Biochemist: How does the starting design, an 84-residue minibinder, sit on this bacterial 1,4-dihydroxy-2-naphthoyl-CoA hydrolase?

Target: MAFVYYRTVHFADTDAAGVVYFANLLSICHEAYEASLAATHIALPQFFRSQTVAIPIAHAAIDFFQPLTCGQTLGVHLVPQASAKPSEFVITYQIYGVTHPEAVDARDRPVATATTRHVCINPSLRHRQDLPAAMVHWLNTWAEGA

Starting design: GYRIEISPNSIEVRGSDGLSAEDLIEAVLYWLKIKMDMPGFTEADYLEILADAEAKLREFGFEESLDELREKLRARFDAYMANQ

This is the structural model for those sequences.
Amino acid sequence: MAFVYYRTVHFADTDAAGVVYFANLLSICHEAYEASLAATHIALPQFFRSQTVAIPIAHAAIDFFQPLTCGQTLGVHLVPQASAKPSEFVITYQIYGVTHPEAVDARDRPVATATTRHVCINPSLRHRQDLPAAMVHWLNTWAEGA
Amino acid sequence: GYRIEISPNSIEVRGSDGLSAEDLIEAVLYWLKIKMDMPGFTEADYLEILADAEAKLREFGFEESLDELREKLRARFDAYMANQ
Repeated sequence: MAFVYYRTVHFADTDAAGVVYFANLLSICHEAYEASLAATHIALPQFFRSQTVAIPIAHAAIDFFQPLTCGQTLGVHLVPQASAKPSEFVITYQIYGVTHPEAVDARDRPVATATTRHVCINPSLRHRQDLPAAMVHWLNTWAEGA
Repeated sequence: GYRIEISPNSIEVRGSDGLSAEDLIEAVLYWLKIKMDMPGFTEADYLEILADAEAKLREFGFEESLDELREKLRARFDAYMANQ
């Protein structure tokens, strides 16, 4: 099952030329990530305050293909993927400009793509650890697969 | 278009079409965040990121934004140190 997060580009997301900042696009991807966690019933305040589990980002990449401007609605398609290491996962994001249904071709290309790699650690012991069961469930819920 | 890739030890920029000084500064702040979120972050790491970021702003012709870069990175580092 795929997760899609819809978000309107606001003036505050844009620079003086009306174009979305790099960091604001990554922040929008993070909104999608948080929304997908909440949709599998992870309590975000407790999750982000845990003293035994932290899942920092260890790598991020973003490709910008087309400028994003104020007033566009974005569809952020989020696909998590298991990695070879049980302490890690990758999220791939594809970001599309989405207007009312009458305006969008289903074969539209993404305006940007992003990838983030996440590593689960114990912040007190400062070492890697396996993903907690809730994160494994989240991963299985949103991973695309027939 | 352009691509930005960030890991704890590096930031890479490929292409420059549509890249602004503000974009690059925010990418560097994200790089600092990645590094600060990993165990073992030190002031030496901060100083290395700052030096590399200053060089990158000069490389792309964004010298007028060096003061903004310094101010934003210092504020983020000071906030980190206050919470340790």

Structural biologist: The binder's first strand pairs with a target strand, its Y2, I4 and I6 making backbone hydrogen bonds to target F64, I62 and A60. Its first helix lies across target F22 and L26, and the following loop reaches target P56. These structures and all effects on binding are computed estimates, untested by experiment. Each trial alters the best design so far, called the template.

Biochemist: Suppose the binder carries Y2W and E22I. Does it bind more poorly?

Structural biologist: No, it is predicted to bind about as well, so the template stays. Binder W2 keeps the backbone bond to target F64, and its larger ring also reaches target F22 and I62. Binder I22 rests against target Y21 as the glutamate does, while binder P39 loses target I121.

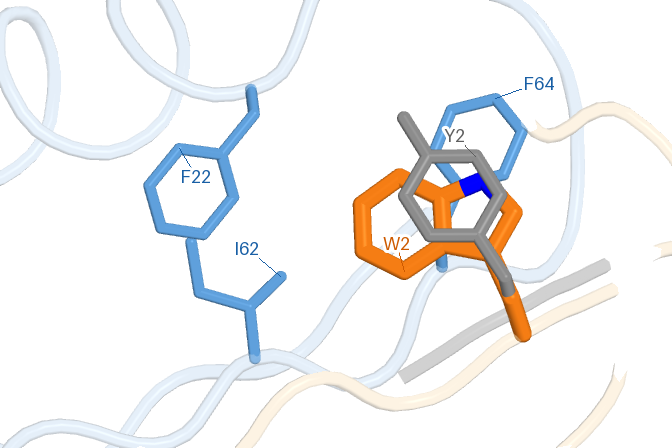
Y2W beside target F22, I62 and F64, with the old side chain gray, the new one orange and target residues blue. The close-ups each come from a single predicted structure, whose polar contacts are dashed; a bond that most other predictions lack is treated as absent in the text.

Biochemist: Are E22H and A27I likely to harm binding?

Structural biologist: Yes, they are predicted to be harmful. Binder positions 22 and 27 still meet target Y21 and F22, respectively. Isoleucine may be too bulky where alanine fits against the target's phenyl ring, though the histidine could also contribute.

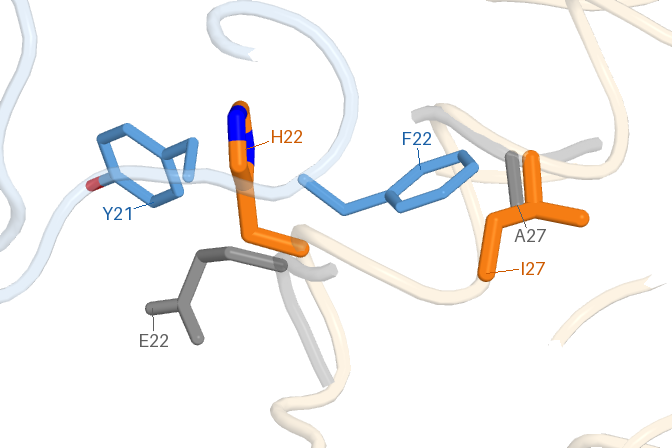
E22H and A27I beside target Y21 and F22.

Biochemist: What do S7D and Y30F do to affinity?

Structural biologist: They leave predicted affinity about the same, and neither is kept. Binder position 7 only grazes target A58 and H59 either way. The ring at binder position 30 stays on target L26 and trades target A60 for I57, suggesting that its hydroxyl is dispensable.

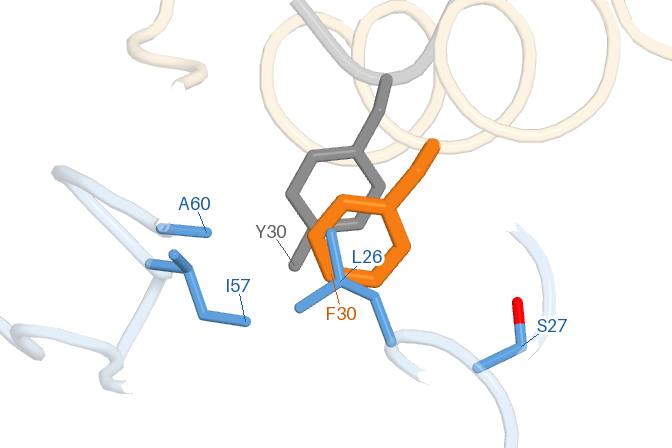
Y30F among target L26, S27, I57 and A60.

Biochemist: With I4V and A27E, would this be a poorer binder?

Structural biologist: Yes, a far poorer one in the prediction, which cannot place it reliably on the target. In the template, binder I4 and A27 both lie against target F22. Shortening one and charging the other plausibly spoils the nonpolar shelter around that ring.

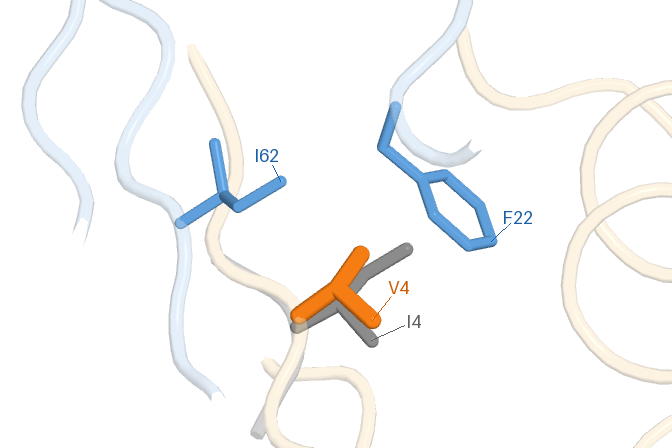
I4V with target F22 and I62.

Biochemist: Is binding likely to suffer from E5V and I34R?

Structural biologist: Yes, it is expected to weaken. Binder V5 still touches target H59 and A61 but cannot make glutamate's hydrogen bond to the histidine. Binder I34 nestles against target I57 and A58, whereas the charged arginine only brushes I57. Either loss could matter.

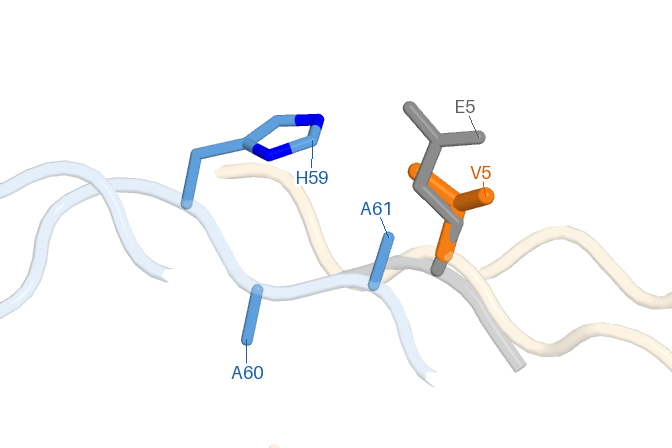
E5V beside target H59, A60 and A61.

Biochemist: How do Y2E and I4S affect affinity?

Structural biologist: They reduce predicted affinity sharply. The binder adopts a different pose, and both positions lose steady contact, including their backbone bonds to target F64 and I62. The strand pairing probably needs support from hydrophobic side chains covering target F64 and F22.

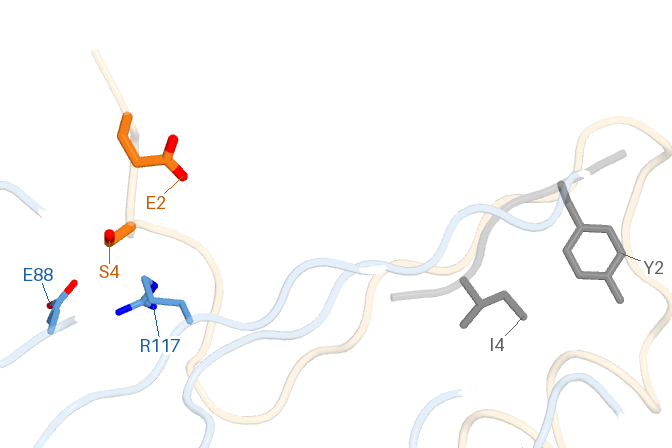
I4S and Y2E with target E88 and R117, the old binder laid onto the new pose.

Biochemist: Suppose G1M and R3K are present. Is the binder poorer for it?

Structural biologist: Yes, it is predicted to be much poorer. Binder K3 keeps arginine's salt bridge to target D63, and binder M1 gains contact with target F65. Farther away, binder D23 loses both its packing against target F22 and its hydrogen bond to that residue's backbone. That may be the cost, but the local contacts don't explain so large a drop.

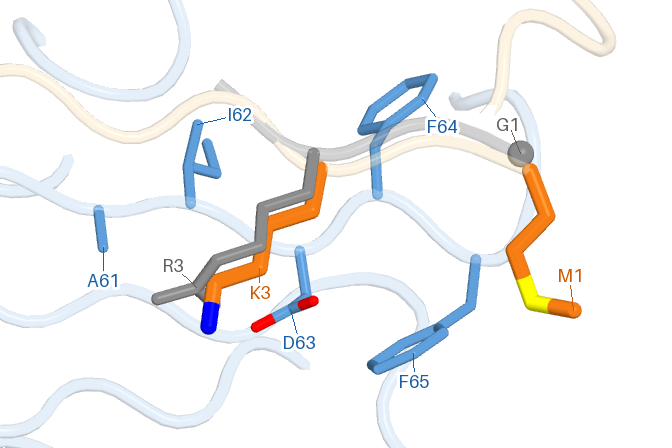
R3K and G1M along target A61 through F65.

Biochemist: Are E5K and I6F likely to be harmful?

Structural biologist: Yes, modelled binding worsens. Binder F6 keeps its backbone bond and adds packing with target F22, L26 and A60. However, binder K5 lacks the hydrogen bond to target H59, and binder D23 loses its bond to target F22. Binder E26 and I34 also shed contacts, so the new ring may be nudging the helix aside.

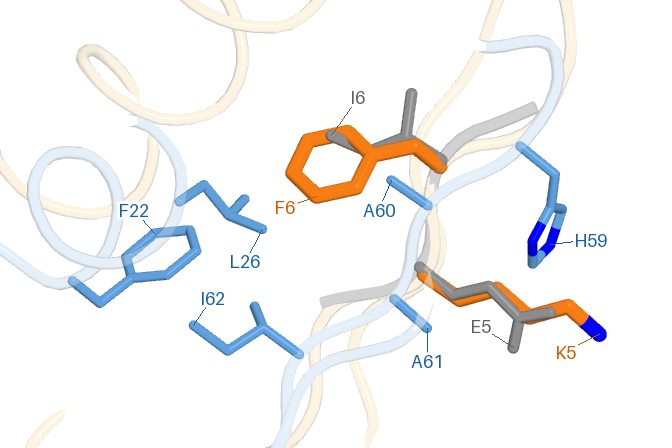
I6F and E5K near target F22, L26, H59 and A60.

Biochemist: What happens to affinity with S7Q and A27V?

Structural biologist: It is predicted to fall steeply. Binder Q7 hardly reaches target H59, and binder V27 still meets target F22, so the contacts offer no clear cause. All three larger replacements for binder A27 accompany a loss, which suggests a tight space, although none is tried alone.

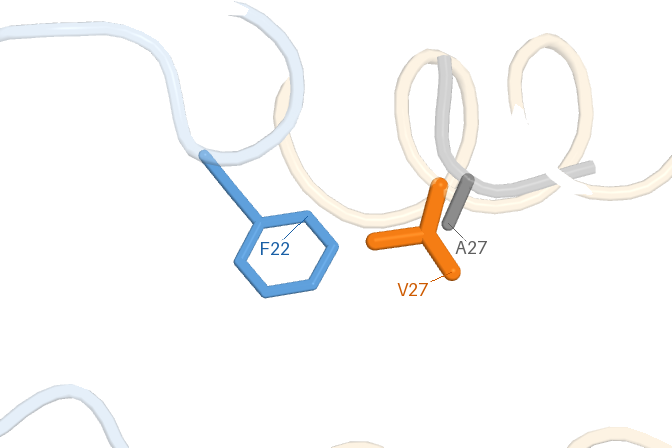
A27V beside target F22.

Biochemist: Would P8A and M38L make a poorer binder?

Structural biologist: No, one predicted to be about as good, and the template is unchanged. Binder position 8 skims target A58 with either residue. Binder L38 contacts target A58 where methionine contacts P56, apparently an even exchange of nonpolar surface.

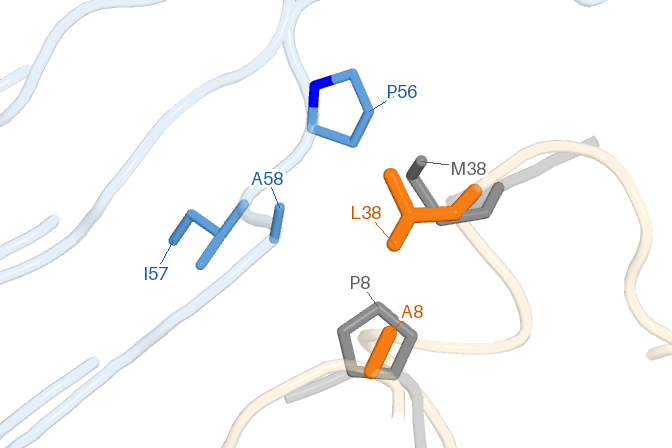
M38L and P8A near target P56, I57 and A58.

Biochemist: Are G15A and M38F likely to hurt?

Structural biologist: No, they are expected to be neutral, and the pair is not adopted. Binder position 15 has no lasting contact before or after. Binder F38 keeps target P56 and spreads onto I57, A58 and V119, so a broader footprint does not guarantee a gain.

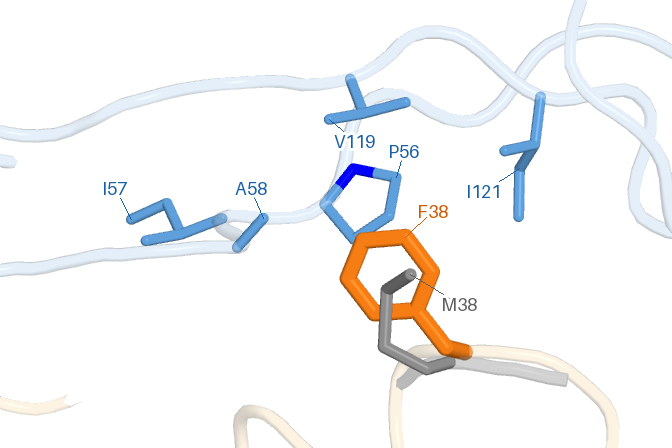
M38F with target P56, I57, A58, V119 and I121.

Biochemist: What do Y2F and I34M do to affinity?

Structural biologist: They raise predicted affinity, and this design becomes the template. Binder F2 retains its packing and backbone bond with target F64 and adds target F22. The longer, flexible binder M34 keeps target I57 and A58 and extends to H59. Both plausibly improve the fit, but their contributions can't be separated.

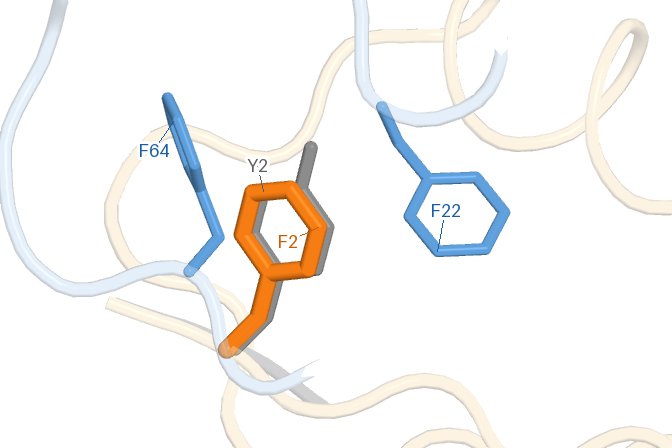
Y2F with target F22 and F64.

Biochemist: Suppose that template takes E5L and M34D. Does it become a poorer binder?

Structural biologist: Yes, far poorer by prediction, with no dependable bound arrangement. Leucine cannot supply the side-chain hydrogen bond from binder E5 to target H59. Aspartate at binder position 34 would put a short, charged group against nonpolar target I57 and A58, where shedding its water is probably costly.

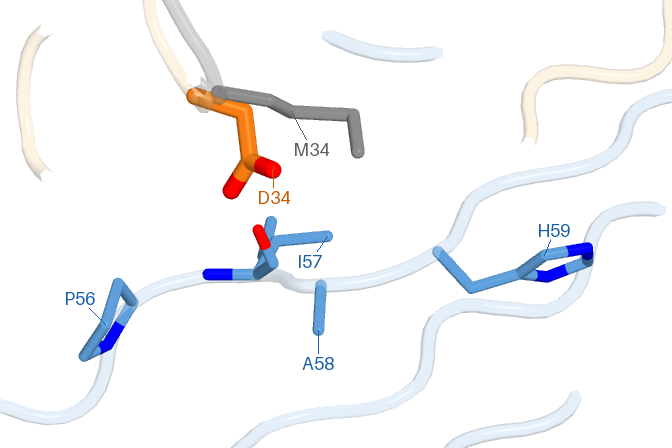
M34D near target P56, I57, A58 and H59, the variant laid onto the earlier design's pose.

Biochemist: Is combining S7D with M38F likely to harm binding?

Structural biologist: No, it is predicted to help, and both substitutions join the template. Binder D7, like serine, only skirts target A58 and H59, while binder F38 extends from target P56 onto I57 and A58. Each appears earlier in a neutral pair, so context seems to matter. Perhaps the ring fits better with binder M34 on the same patch, but no trial isolates that.

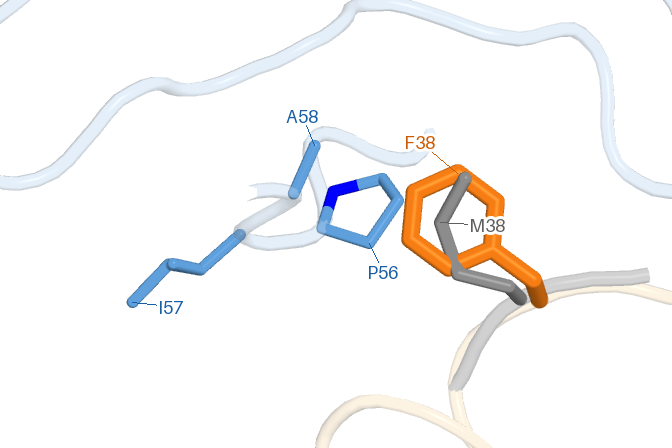
M38F beside target P56, I57 and A58.

Biochemist: How does affinity respond to P8A and L29P?

Structural biologist: Computed affinity drops. Binder P8 sits against target A58 in this template, and alanine loosens that contact. Binder position 29 makes no steady contact, but proline tends to distort a helix. That could explain why binder F2 and D23 lose their packing with target F22, and binder E26 shifts from target A23 to Y21.

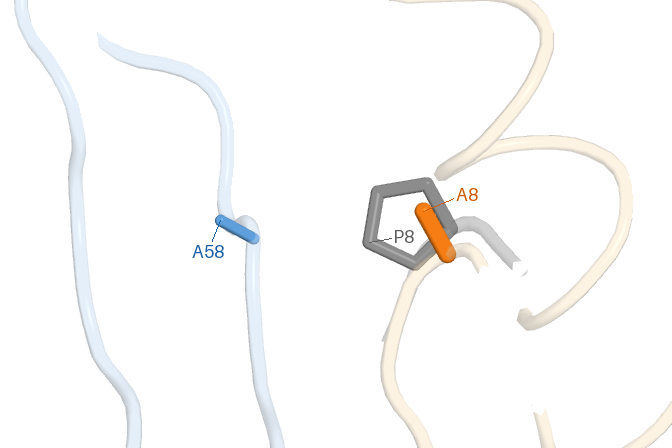
P8A beside target A58.

Biochemist: With N9E and E22Q, would binding be poorer?

Structural biologist: No, it is predicted to be about as good, so the template stands. Binder position 9 stays off the interface, and binder Q22 gives up glutamate's contact with target Y21, which suggests that contact contributes little.

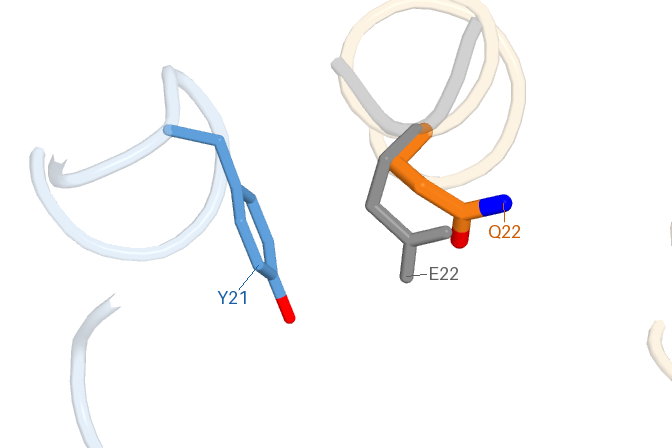
E22Q with target Y21.

Biochemist: Which design is best overall?

Structural biologist: The one carrying Y2F, S7D, I34M and M38F. It is predicted to bind better than the starting design, with a confidently modelled interface.

Final design: GFRIEIDPNSIEVRGSDGLSAEDLIEAVLYWLKMKMDFPGFTEADYLEILADAEAKLREFGFEESLDELREKLRARFDAYMANQ

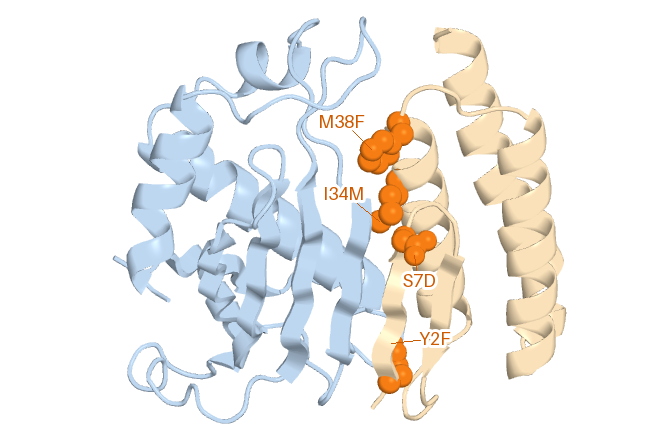
The whole final complex, with the target pale blue, the binder pale orange and side chains that differ from the start as orange spheres.

Biochemist: What does this target want from a binder?

Structural biologist: The predictions favor a strand paired through binder positions 2, 4 and 6, with nonpolar cover for target F22. That means an aromatic residue at binder position 2, isoleucine at 4 and a small alanine at 27. Around this core, they favor keeping the polar links from binder R3 to target D63, binder E5 to target H59, and binder D23 to the backbone of target F22.

Farther along, they favor an aromatic ring at binder position 30 against target L26, and hydrophobic side chains at 34 and 38, here methionine and phenylalanine, over target P56 to H59. Because the substitutions come in pairs, individual preferences remain inferences. Still, the predictions argue against enlarging binder A27, shrinking I4, placing a charge at 2 or 34, putting proline in the first helix, or adding bulk at the expense of existing hydrogen bonds.